Researcher: The target is a HEAT repeat domain-containing protein from Cupriavidus.

Target sequence: MTMKYQDIMEIPKSQVDLALGSNLPETVANACLSIAHFEKDWKWVLERLCGVANDVSQLSSLRNLAVTCIGHVVRTNPTANTDIMRHILEQFANDPKISGAASDALDDLKIFGGRIDADNG

Starting minibinder: NFLDEDDDEENEEELEELLREQLEELLQIIKRDAQRHMRDYLEEAKENGGDITEEEIKRSFGRRLKRLLNA

Predicted structure:
């Protein structure tokens, strides 16, 4: 058995929104990582990650981590719609505060998303 | 009072230290995520026989990590 991602604290789905609203940066960060790695409803996950990324009052590090986590969804949710994800990340690439993370996540999408959707090309 | 001003300064310093500790914890979480992410990339590159070397992947994620910590 592979214990992949055992170093990520999984937050129960019912507690995620409270955690994302926390004033403790580590709680918000752990929630972003938890849903990107363990939750299978990719639309639900993207809505929450985008909420953090769009929150201009949030720490830039957390906004950037949320965008990075969108890139993780590509790897952890093979049924996610890559066209929707690409569109979202391209919009974030227009914001200089998070554009680096958006560019990195777009690279993730090319490497992992095309392989999953293509099966074979 | 004079002593009251010293108390206000000590409270401000305590708040700054608490904030610093919270940000340090956040930075450790970000660092661990970047390391995990790089490991996944290395694993994928090995399975696909990719052109990119382990050292090139490590340098790329070093740059990603630096960018993320400076955001």
């Amino acid at each position: 058995m592979t214990m992949k991602y055992q170093d990520i604290m999984e937050i129960p789905k019912s507690q995620v929104d409270l955690a994302l609203g926390s004033n403790l940066p580590e709680t918000v960060a752990n929630a972003c990582l938890s849903i990107a790695h363990f939750e299978k409803d990719w639309k639900w996950v993207l809505e929450r990650l985008c909420g953090v990324a769009n929150d201009v009052s949030q720490l830039s590090s957390l906004r950037n981590l949320a965008v990075t986590c969108i890139g993780h969804v590509v790897r952890t949710n093979p049924t996610a719609n890559t066209d929707i994800m690409r569109h979202i990340l391209e919009q974030f690439a227009n914001d200089p505060k998070i554009s680096g993370a958006a560019s990195d996540a777009l690279d993730d999408l090319k490497i992992f998303g095309g392989r999953i959707d293509a099966d074979n090309g | 009072n004079f002593l009251d001003e010293d108390d206000d300064e000590e409270n401000e310093e305590e708040l700054e230290e608490l904030l610093r500790e919270q940000l340090e914890e956040l930075l450790q979480i970000i660092k661990r995520d970047a390391q995990r992410h790089m490991r996944d990339y290395l694993e994928e590159a090995k399975e696909n026989g990719g052109d990119i070397t382990e050292e090139e992947i490590k340098r790329s994620f070093g740059r990603r990590l630096k960018r993320l910590l400076n955001a």

Every structure and outcome here is a computed prediction, not a laboratory measurement.

The first design changes binder glutamine 22 to asparagine and aspartate 40 to threonine. Gln22 touches target Pro25; Asp40 pairs with target Lys4 and Arg75 and hydrogen-bonds to Tyr5. Is it predicted to outperform the starting baseline?

Modeller: No, it underperforms. Asn22 adds contacts with target Leu24 and Glu26, but neutral Thr40 merely touches Arg75. Losing both salt bridges may outweigh the gain.

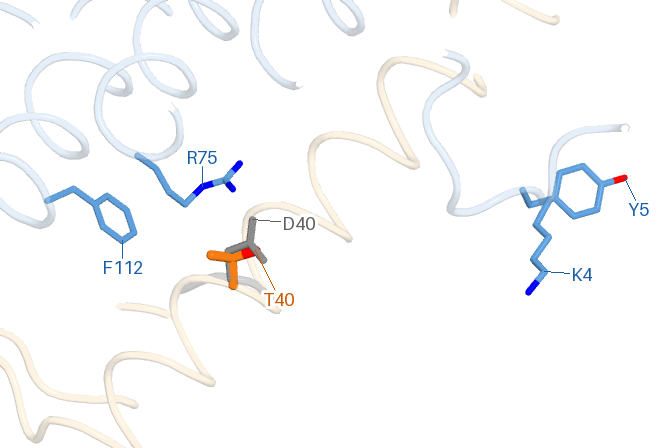
Aspartate 40 to threonine near target Lys4, Tyr5 and Arg75, with old side chains gray, new ones orange and target residues blue. Here and below, any dashes link polar atoms that lie close in one sampled model; a bond that most other predictions lack is treated as absent in the text.

Researcher: Next come glutamate 25 to lysine and glutamate 44 to alanine. Glu25 meets target Glu26; Glu44 touches target Phe112 and pairs with Arg115. Does predicted binding get worse or better?

Modeller: Better, and both substitutions enter the baseline. Lys25 only grazes target Glu26, while Ala44 keeps Phe112 without the salt bridge. Relieving repulsion between glutamates may help, though neither substitution is isolated.

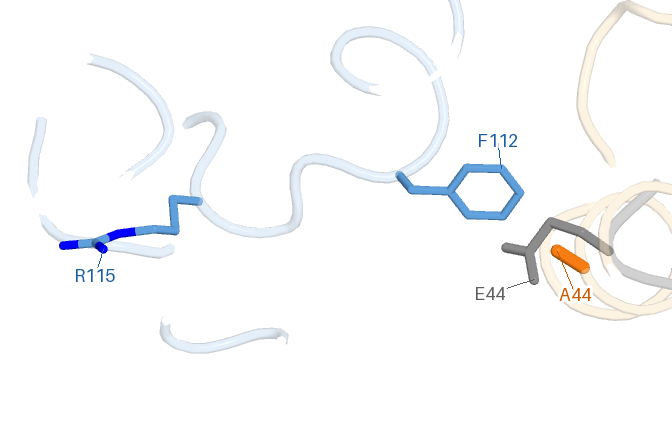
Glutamate 44 to alanine beside target Phe112 and Arg115.

Researcher: Take arginine 64 to histidine and arginine 67 to glutamine, in the second helix. Both arginines pair with target Asp104; Arg64 also reaches Asp108, and Arg67 the Gly100 backbone. Upgrade or downgrade?

Modeller: A large predicted downgrade, with no reliable placement. These acidic target residues probably need positive partners.

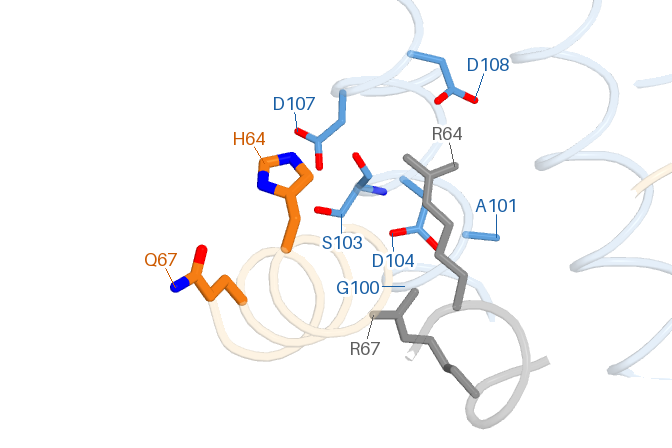
Arginine 64 to histidine and arginine 67 to glutamine, overlaid on the earlier pose near target Asp104 and Asp108.

Researcher: Consider tyrosine 41 to proline and alanine 44 to asparagine. Both original residues touch target Phe112; Tyr41 also contacts Ile111 and hydrogen-bonds to Asp108. Does this favour binding?

Modeller: It strongly disfavours predicted binding, leaving the pose uncertain. Proline may disrupt the first helix while removing aromatic cover from a hydrophobic patch.

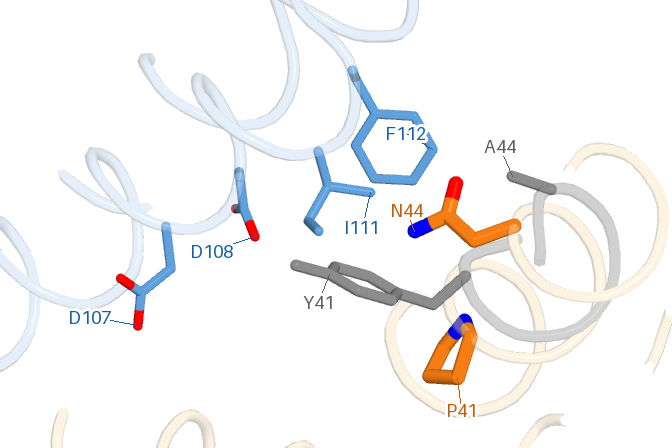
Tyrosine 41 to proline and alanine 44 to asparagine, overlaid on the earlier pose near target Ile111 and Phe112.

Researcher: Would arginine 67 to glutamine with leucine 68 to arginine raise or lower binding? Arg67 holds target Asp104 and Gly100; Leu68 rests against target Asn64.

Modeller: Lower it sharply, in the prediction, and no dependable pose emerges. Moving the charge one position along apparently cannot replace the original pairing and leucine contact.

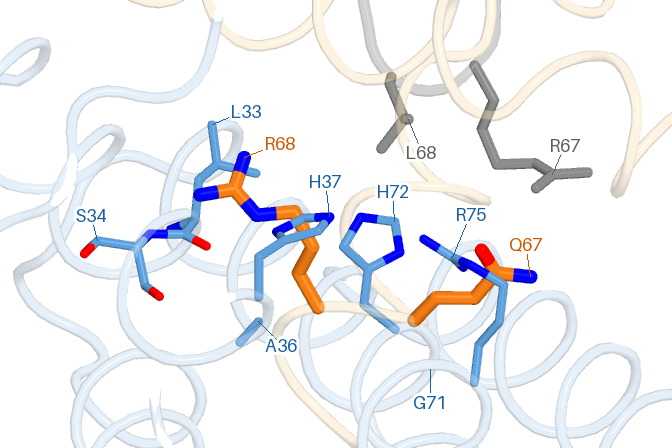
Arginine 67 to glutamine and leucine 68 to arginine, overlaid on the earlier pose, with target Leu33, His72 and Arg75.

Researcher: Is leucine 26 to alanine with arginine 64 to histidine worse than the baseline? Leu26 sits against target Pro25 and Leu62; Arg64 bridges target Asp104 and Asp108.

Modeller: Yes, predicted binding is far worse, with no settled arrangement. Reduced hydrophobic bulk and lost charge could both contribute.

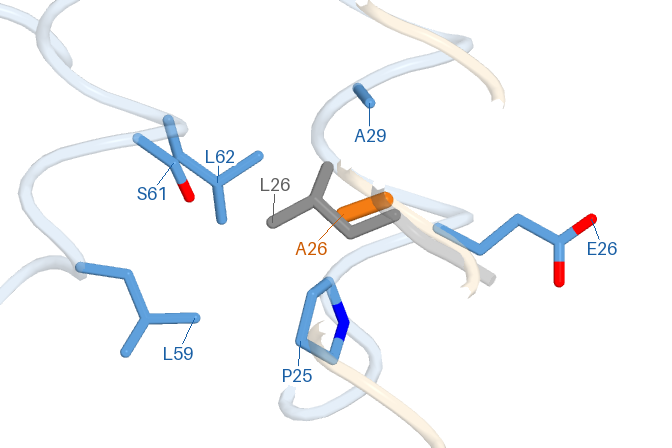
Leucine 26 to alanine near target Pro25 and Leu62.

Researcher: Now lysine 25 to tyrosine and arginine 67 to asparagine. Lys25 brushes target Glu26; Arg67 engages target Gly100 and Asp104. Does this design beat the baseline?

Modeller: No, it is predicted to fall far behind. Tyr25 leans against target Glu26, Asn67 hydrogen-bonds to both former partners, and binder Arg63 picks up target Asp104 and Asp107. Losing two positive charges near acids may matter, but the contacts hardly explain such a drop.

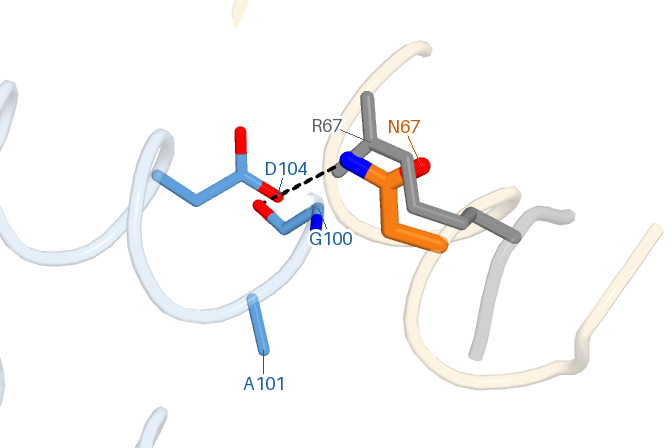
Arginine 67 to asparagine beside target Gly100 and Asp104.

Researcher: With arginine 64 to phenylalanine and arginine 67 to asparagine, replacing both salt-bridge partners of target Asp104, is binding better or worse?

Modeller: Much worse, the prediction says, and the placement is doubtful. Neither replacement offers a charge to complement the aspartate.

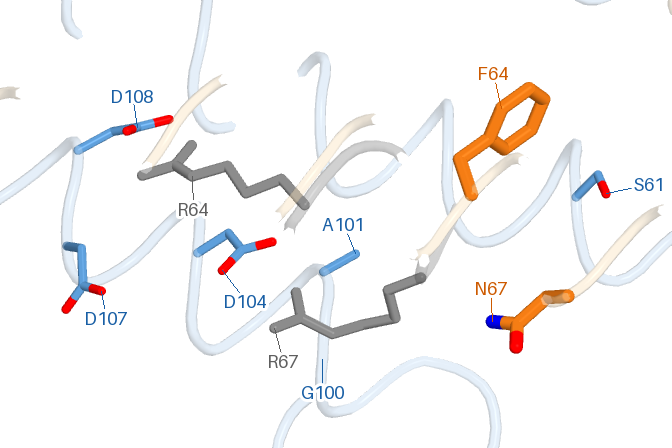
Arginine 64 to phenylalanine and arginine 67 to asparagine, overlaid on the earlier pose near target Asp104 and Asp108.

Researcher: What about histidine 37 to arginine and aspartate 40 to glutamate? Binder His37 touches target His72 and hydrogen-bonds to Arg75 and Asp108; Asp40 engages target Lys4, Tyr5 and Arg75. Upgrade or downgrade?

Modeller: A steep computed downgrade. Arg37 keeps target His72 but neither hydrogen bond, Glu40 loses Lys4, and binder Arg67 loses its Gly100 hydrogen bond. Longer side chains may fit this polar network poorly.

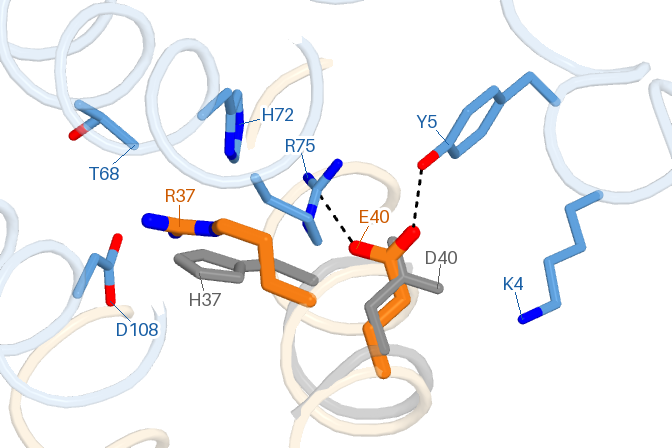
Aspartate 40 to glutamate and histidine 37 to arginine among target Lys4, His72, Arg75 and Asp108.

Researcher: Comment on arginine 64 to serine with alanine 71 to lysine. Arg64 pairs with target Asp104 and Asp108; terminal Ala71 skims target Ser60, Ser61 and Asn64.

Modeller: It heavily disfavours predicted binding, and the pose is unresolved. Short, neutral serine cannot make those salt bridges, though the lysine may also contribute.

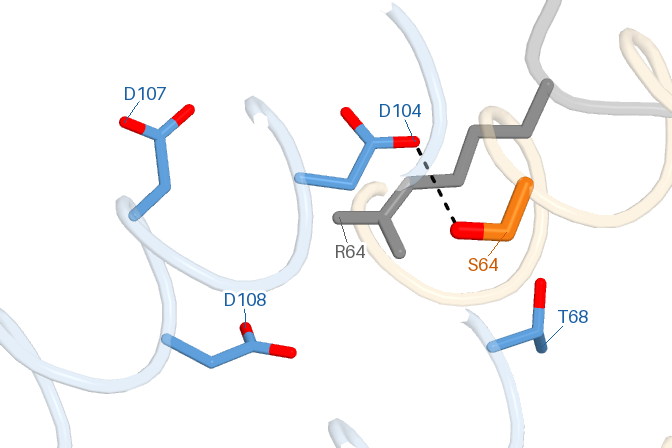
Arginine 64 to serine near target Asp104 and Asp108.

Researcher: Would arginine 36 to isoleucine with leucine 68 to threonine raise or lower binding? Arg36 pairs with target Asp7 and lies along Tyr5 and Ile8; Leu68 contacts target Asn64.

Modeller: Lower it greatly, by prediction. Ile36 has no consistent contact, and Thr68 scarcely reaches target Ser61 and Asn64. Both are probably too short, and small gains around target Leu24 and Glu26 do not compensate.

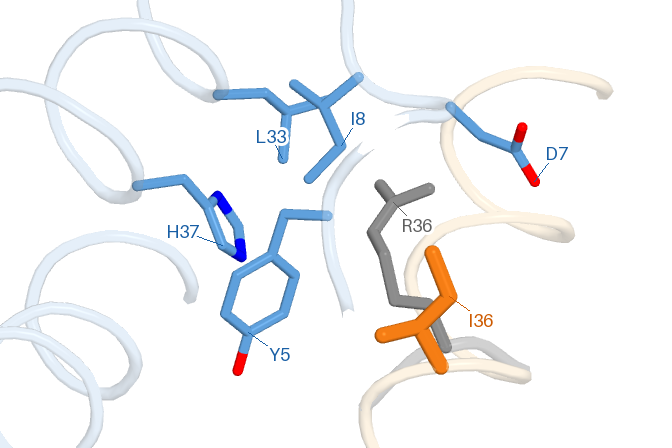
Arginine 36 to isoleucine near target Tyr5, Asp7 and Ile8.

Researcher: Is glutamate 43 to methionine with arginine 64 to asparagine worse? Glu43 pairs with target Lys4, and Arg64 with target Asp104 and Asp108.

Modeller: Yes, far worse as modelled, without a trustworthy pose. Each helix gives up a charged anchor, which plausibly explains it.

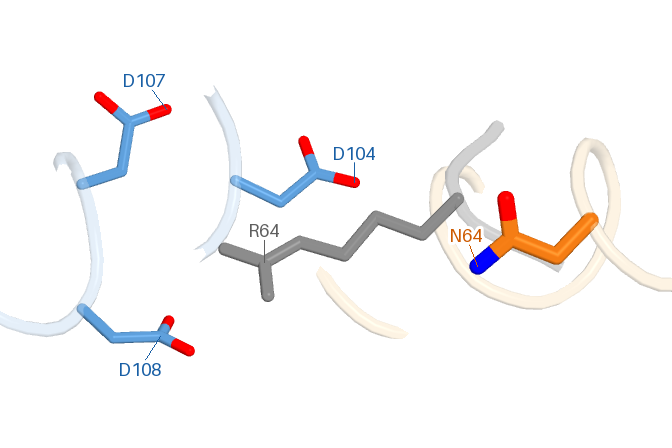
Arginine 64 to asparagine, overlaid on the earlier pose near target Asp104 and Asp108.

Researcher: Take leucine 26 to glutamate and leucine 68 to methionine. Leu26 contacts target Pro25 and Leu62, and Leu68 target Asn64. Does this outperform the baseline?

Modeller: No, predicted binding is much poorer and the arrangement unclear. A charge probably suits that hydrophobic patch badly; methionine's share is unknown.

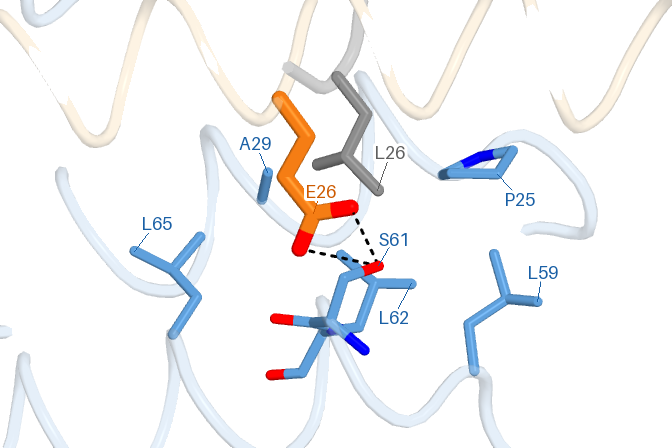
Leucine 26 to glutamate near target Pro25 and Leu62.

Researcher: Next are arginine 32 to glycine and aspartate 33 to proline. Arg32 touches target Asp7; Asp33 contacts target Leu33 and hydrogen-bonds to His72. Worse or better?

Modeller: Far worse in the prediction, which cannot place the binder securely. Adjacent glycine and proline likely destabilize the helix, besides removing those side-chain contacts.

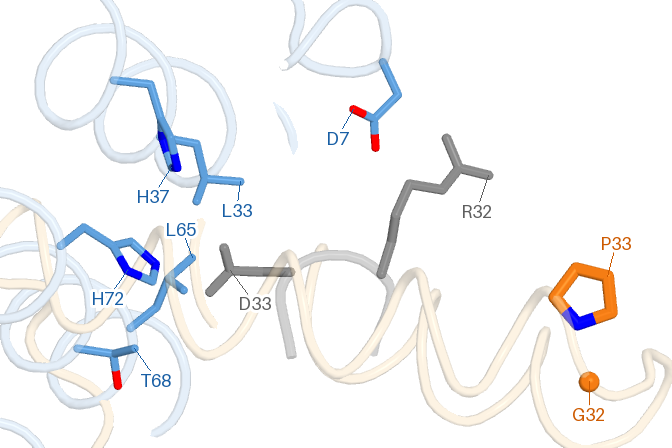
Aspartate 33 to proline and arginine 32 to glycine, overlaid on the earlier pose near target Asp7, Leu33 and His72.

Researcher: And aspartate 33 to alanine with alanine 71 to proline? Asp33 hydrogen-bonds to target His72, while Ala71 lightly meets target Ser60, Ser61 and Asn64. Upgrade or downgrade?

Modeller: A major predicted downgrade, with an unreliable pose. Alanine suits helices, so the missing hydrogen bond may matter in itself, though the terminal proline clouds that reading.

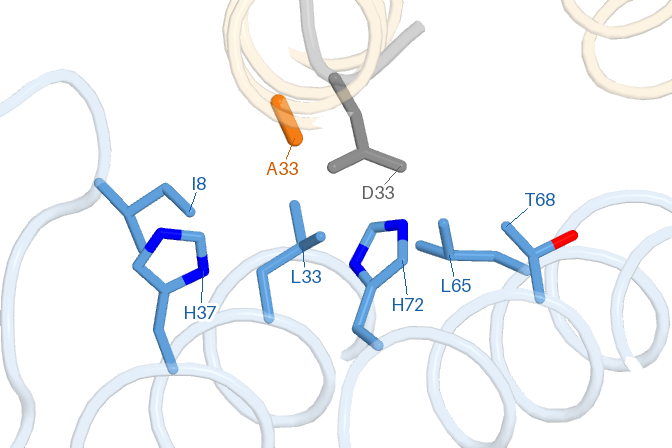
Aspartate 33 to alanine near target Leu33 and His72.

Researcher: Consider phenylalanine 2 to proline and leucine 27 to glutamate. Phe2 has no consistent target contact, and Leu27 just grazes target Ser61. Does this favour binding?

Modeller: It favours predicted binding, and both substitutions join the baseline. Neither new residue steadily touches the target, but binder Asn48 gains a hydrogen bond to the target's Ile111 backbone. The effect may be indirect; the contacts leave its cause unclear.

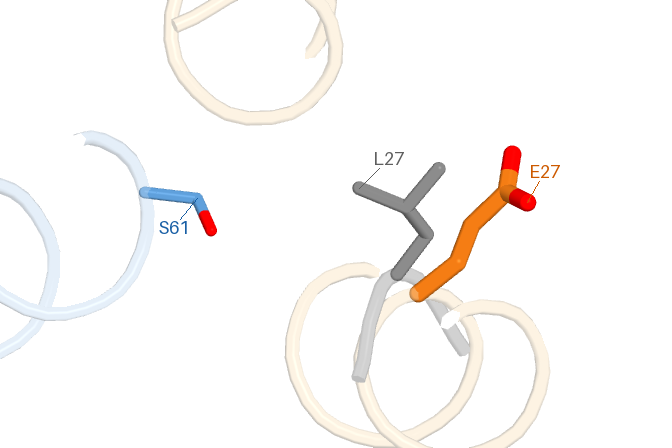
Leucine 27 to glutamate near target Ser61.

Researcher: Would isoleucine 29 to tyrosine with histidine 37 to tyrosine raise or lower binding? Ile29 contacts target Glu26 and Ala29; binder His37 touches target His72 and hydrogen-bonds to Asp108.

Modeller: Lower it substantially, the model suggests, with no convincing pose. The larger rings may crowd closely fitted sites.

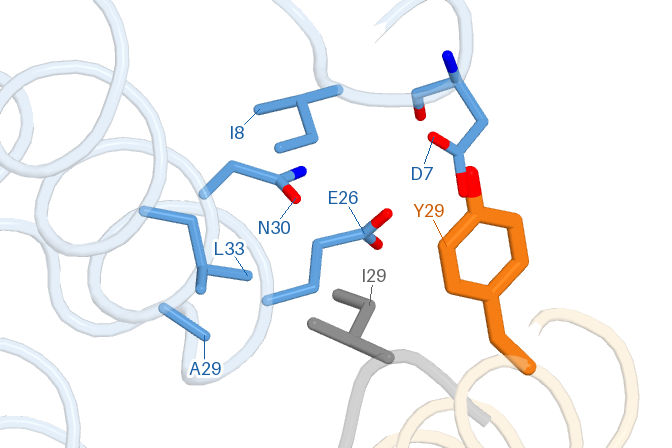
Isoleucine 29 to tyrosine, overlaid on the earlier pose near target Glu26 and Ala29.

Researcher: Which design is best overall?

Modeller: The one carrying phenylalanine 2 to proline, glutamate 25 to lysine, leucine 27 to glutamate and glutamate 44 to alanine. Its interface is confidently modelled, and its predicted binding exceeds the start's.

Final sequence: NPLDEDDDEENEEELEELLREQLEKLEQIIKRDAQRHMRDYLEAAKENGGDITEEEIKRSFGRRLKRLLNA

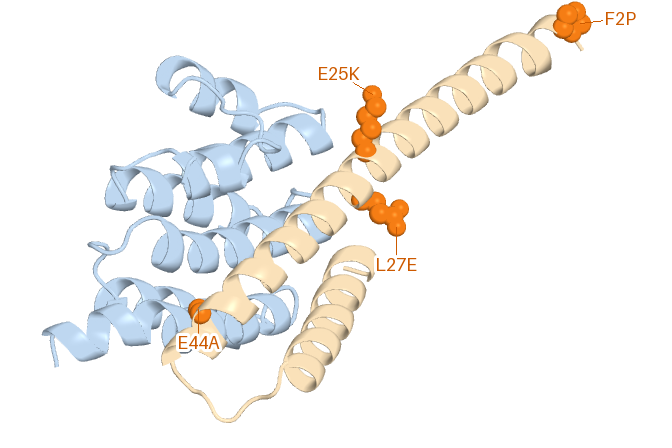
The final complex, with target pale blue, binder pale orange and side chains differing from the start as orange spheres.

Researcher: What does this target want from a binder?

Modeller: Substitutions come in pairs, so individual roles are inferred. The predictions favour binder arginines at 64 and 67 facing the acidic patch around target Asp104, Arg36 against target Asp7, and Asp40 and Glu43 near target Lys4. Compact polar residues, binder Asp33 and His37, suit target His72.

They also favour hydrophobic cover: binder Leu26 on target Pro25 and Leu62, Ile29 on target Ala29, Tyr41 on target Ile111 and Phe112, and Leu68 against target Asn64. Peripheral binder positions 2, 25, 27 and 44 have room for change. The predictions argue against neutralizing the charged anchors, lengthening residues in the central polar network, shrinking or charging Leu26, and putting proline or glycine mid-helix.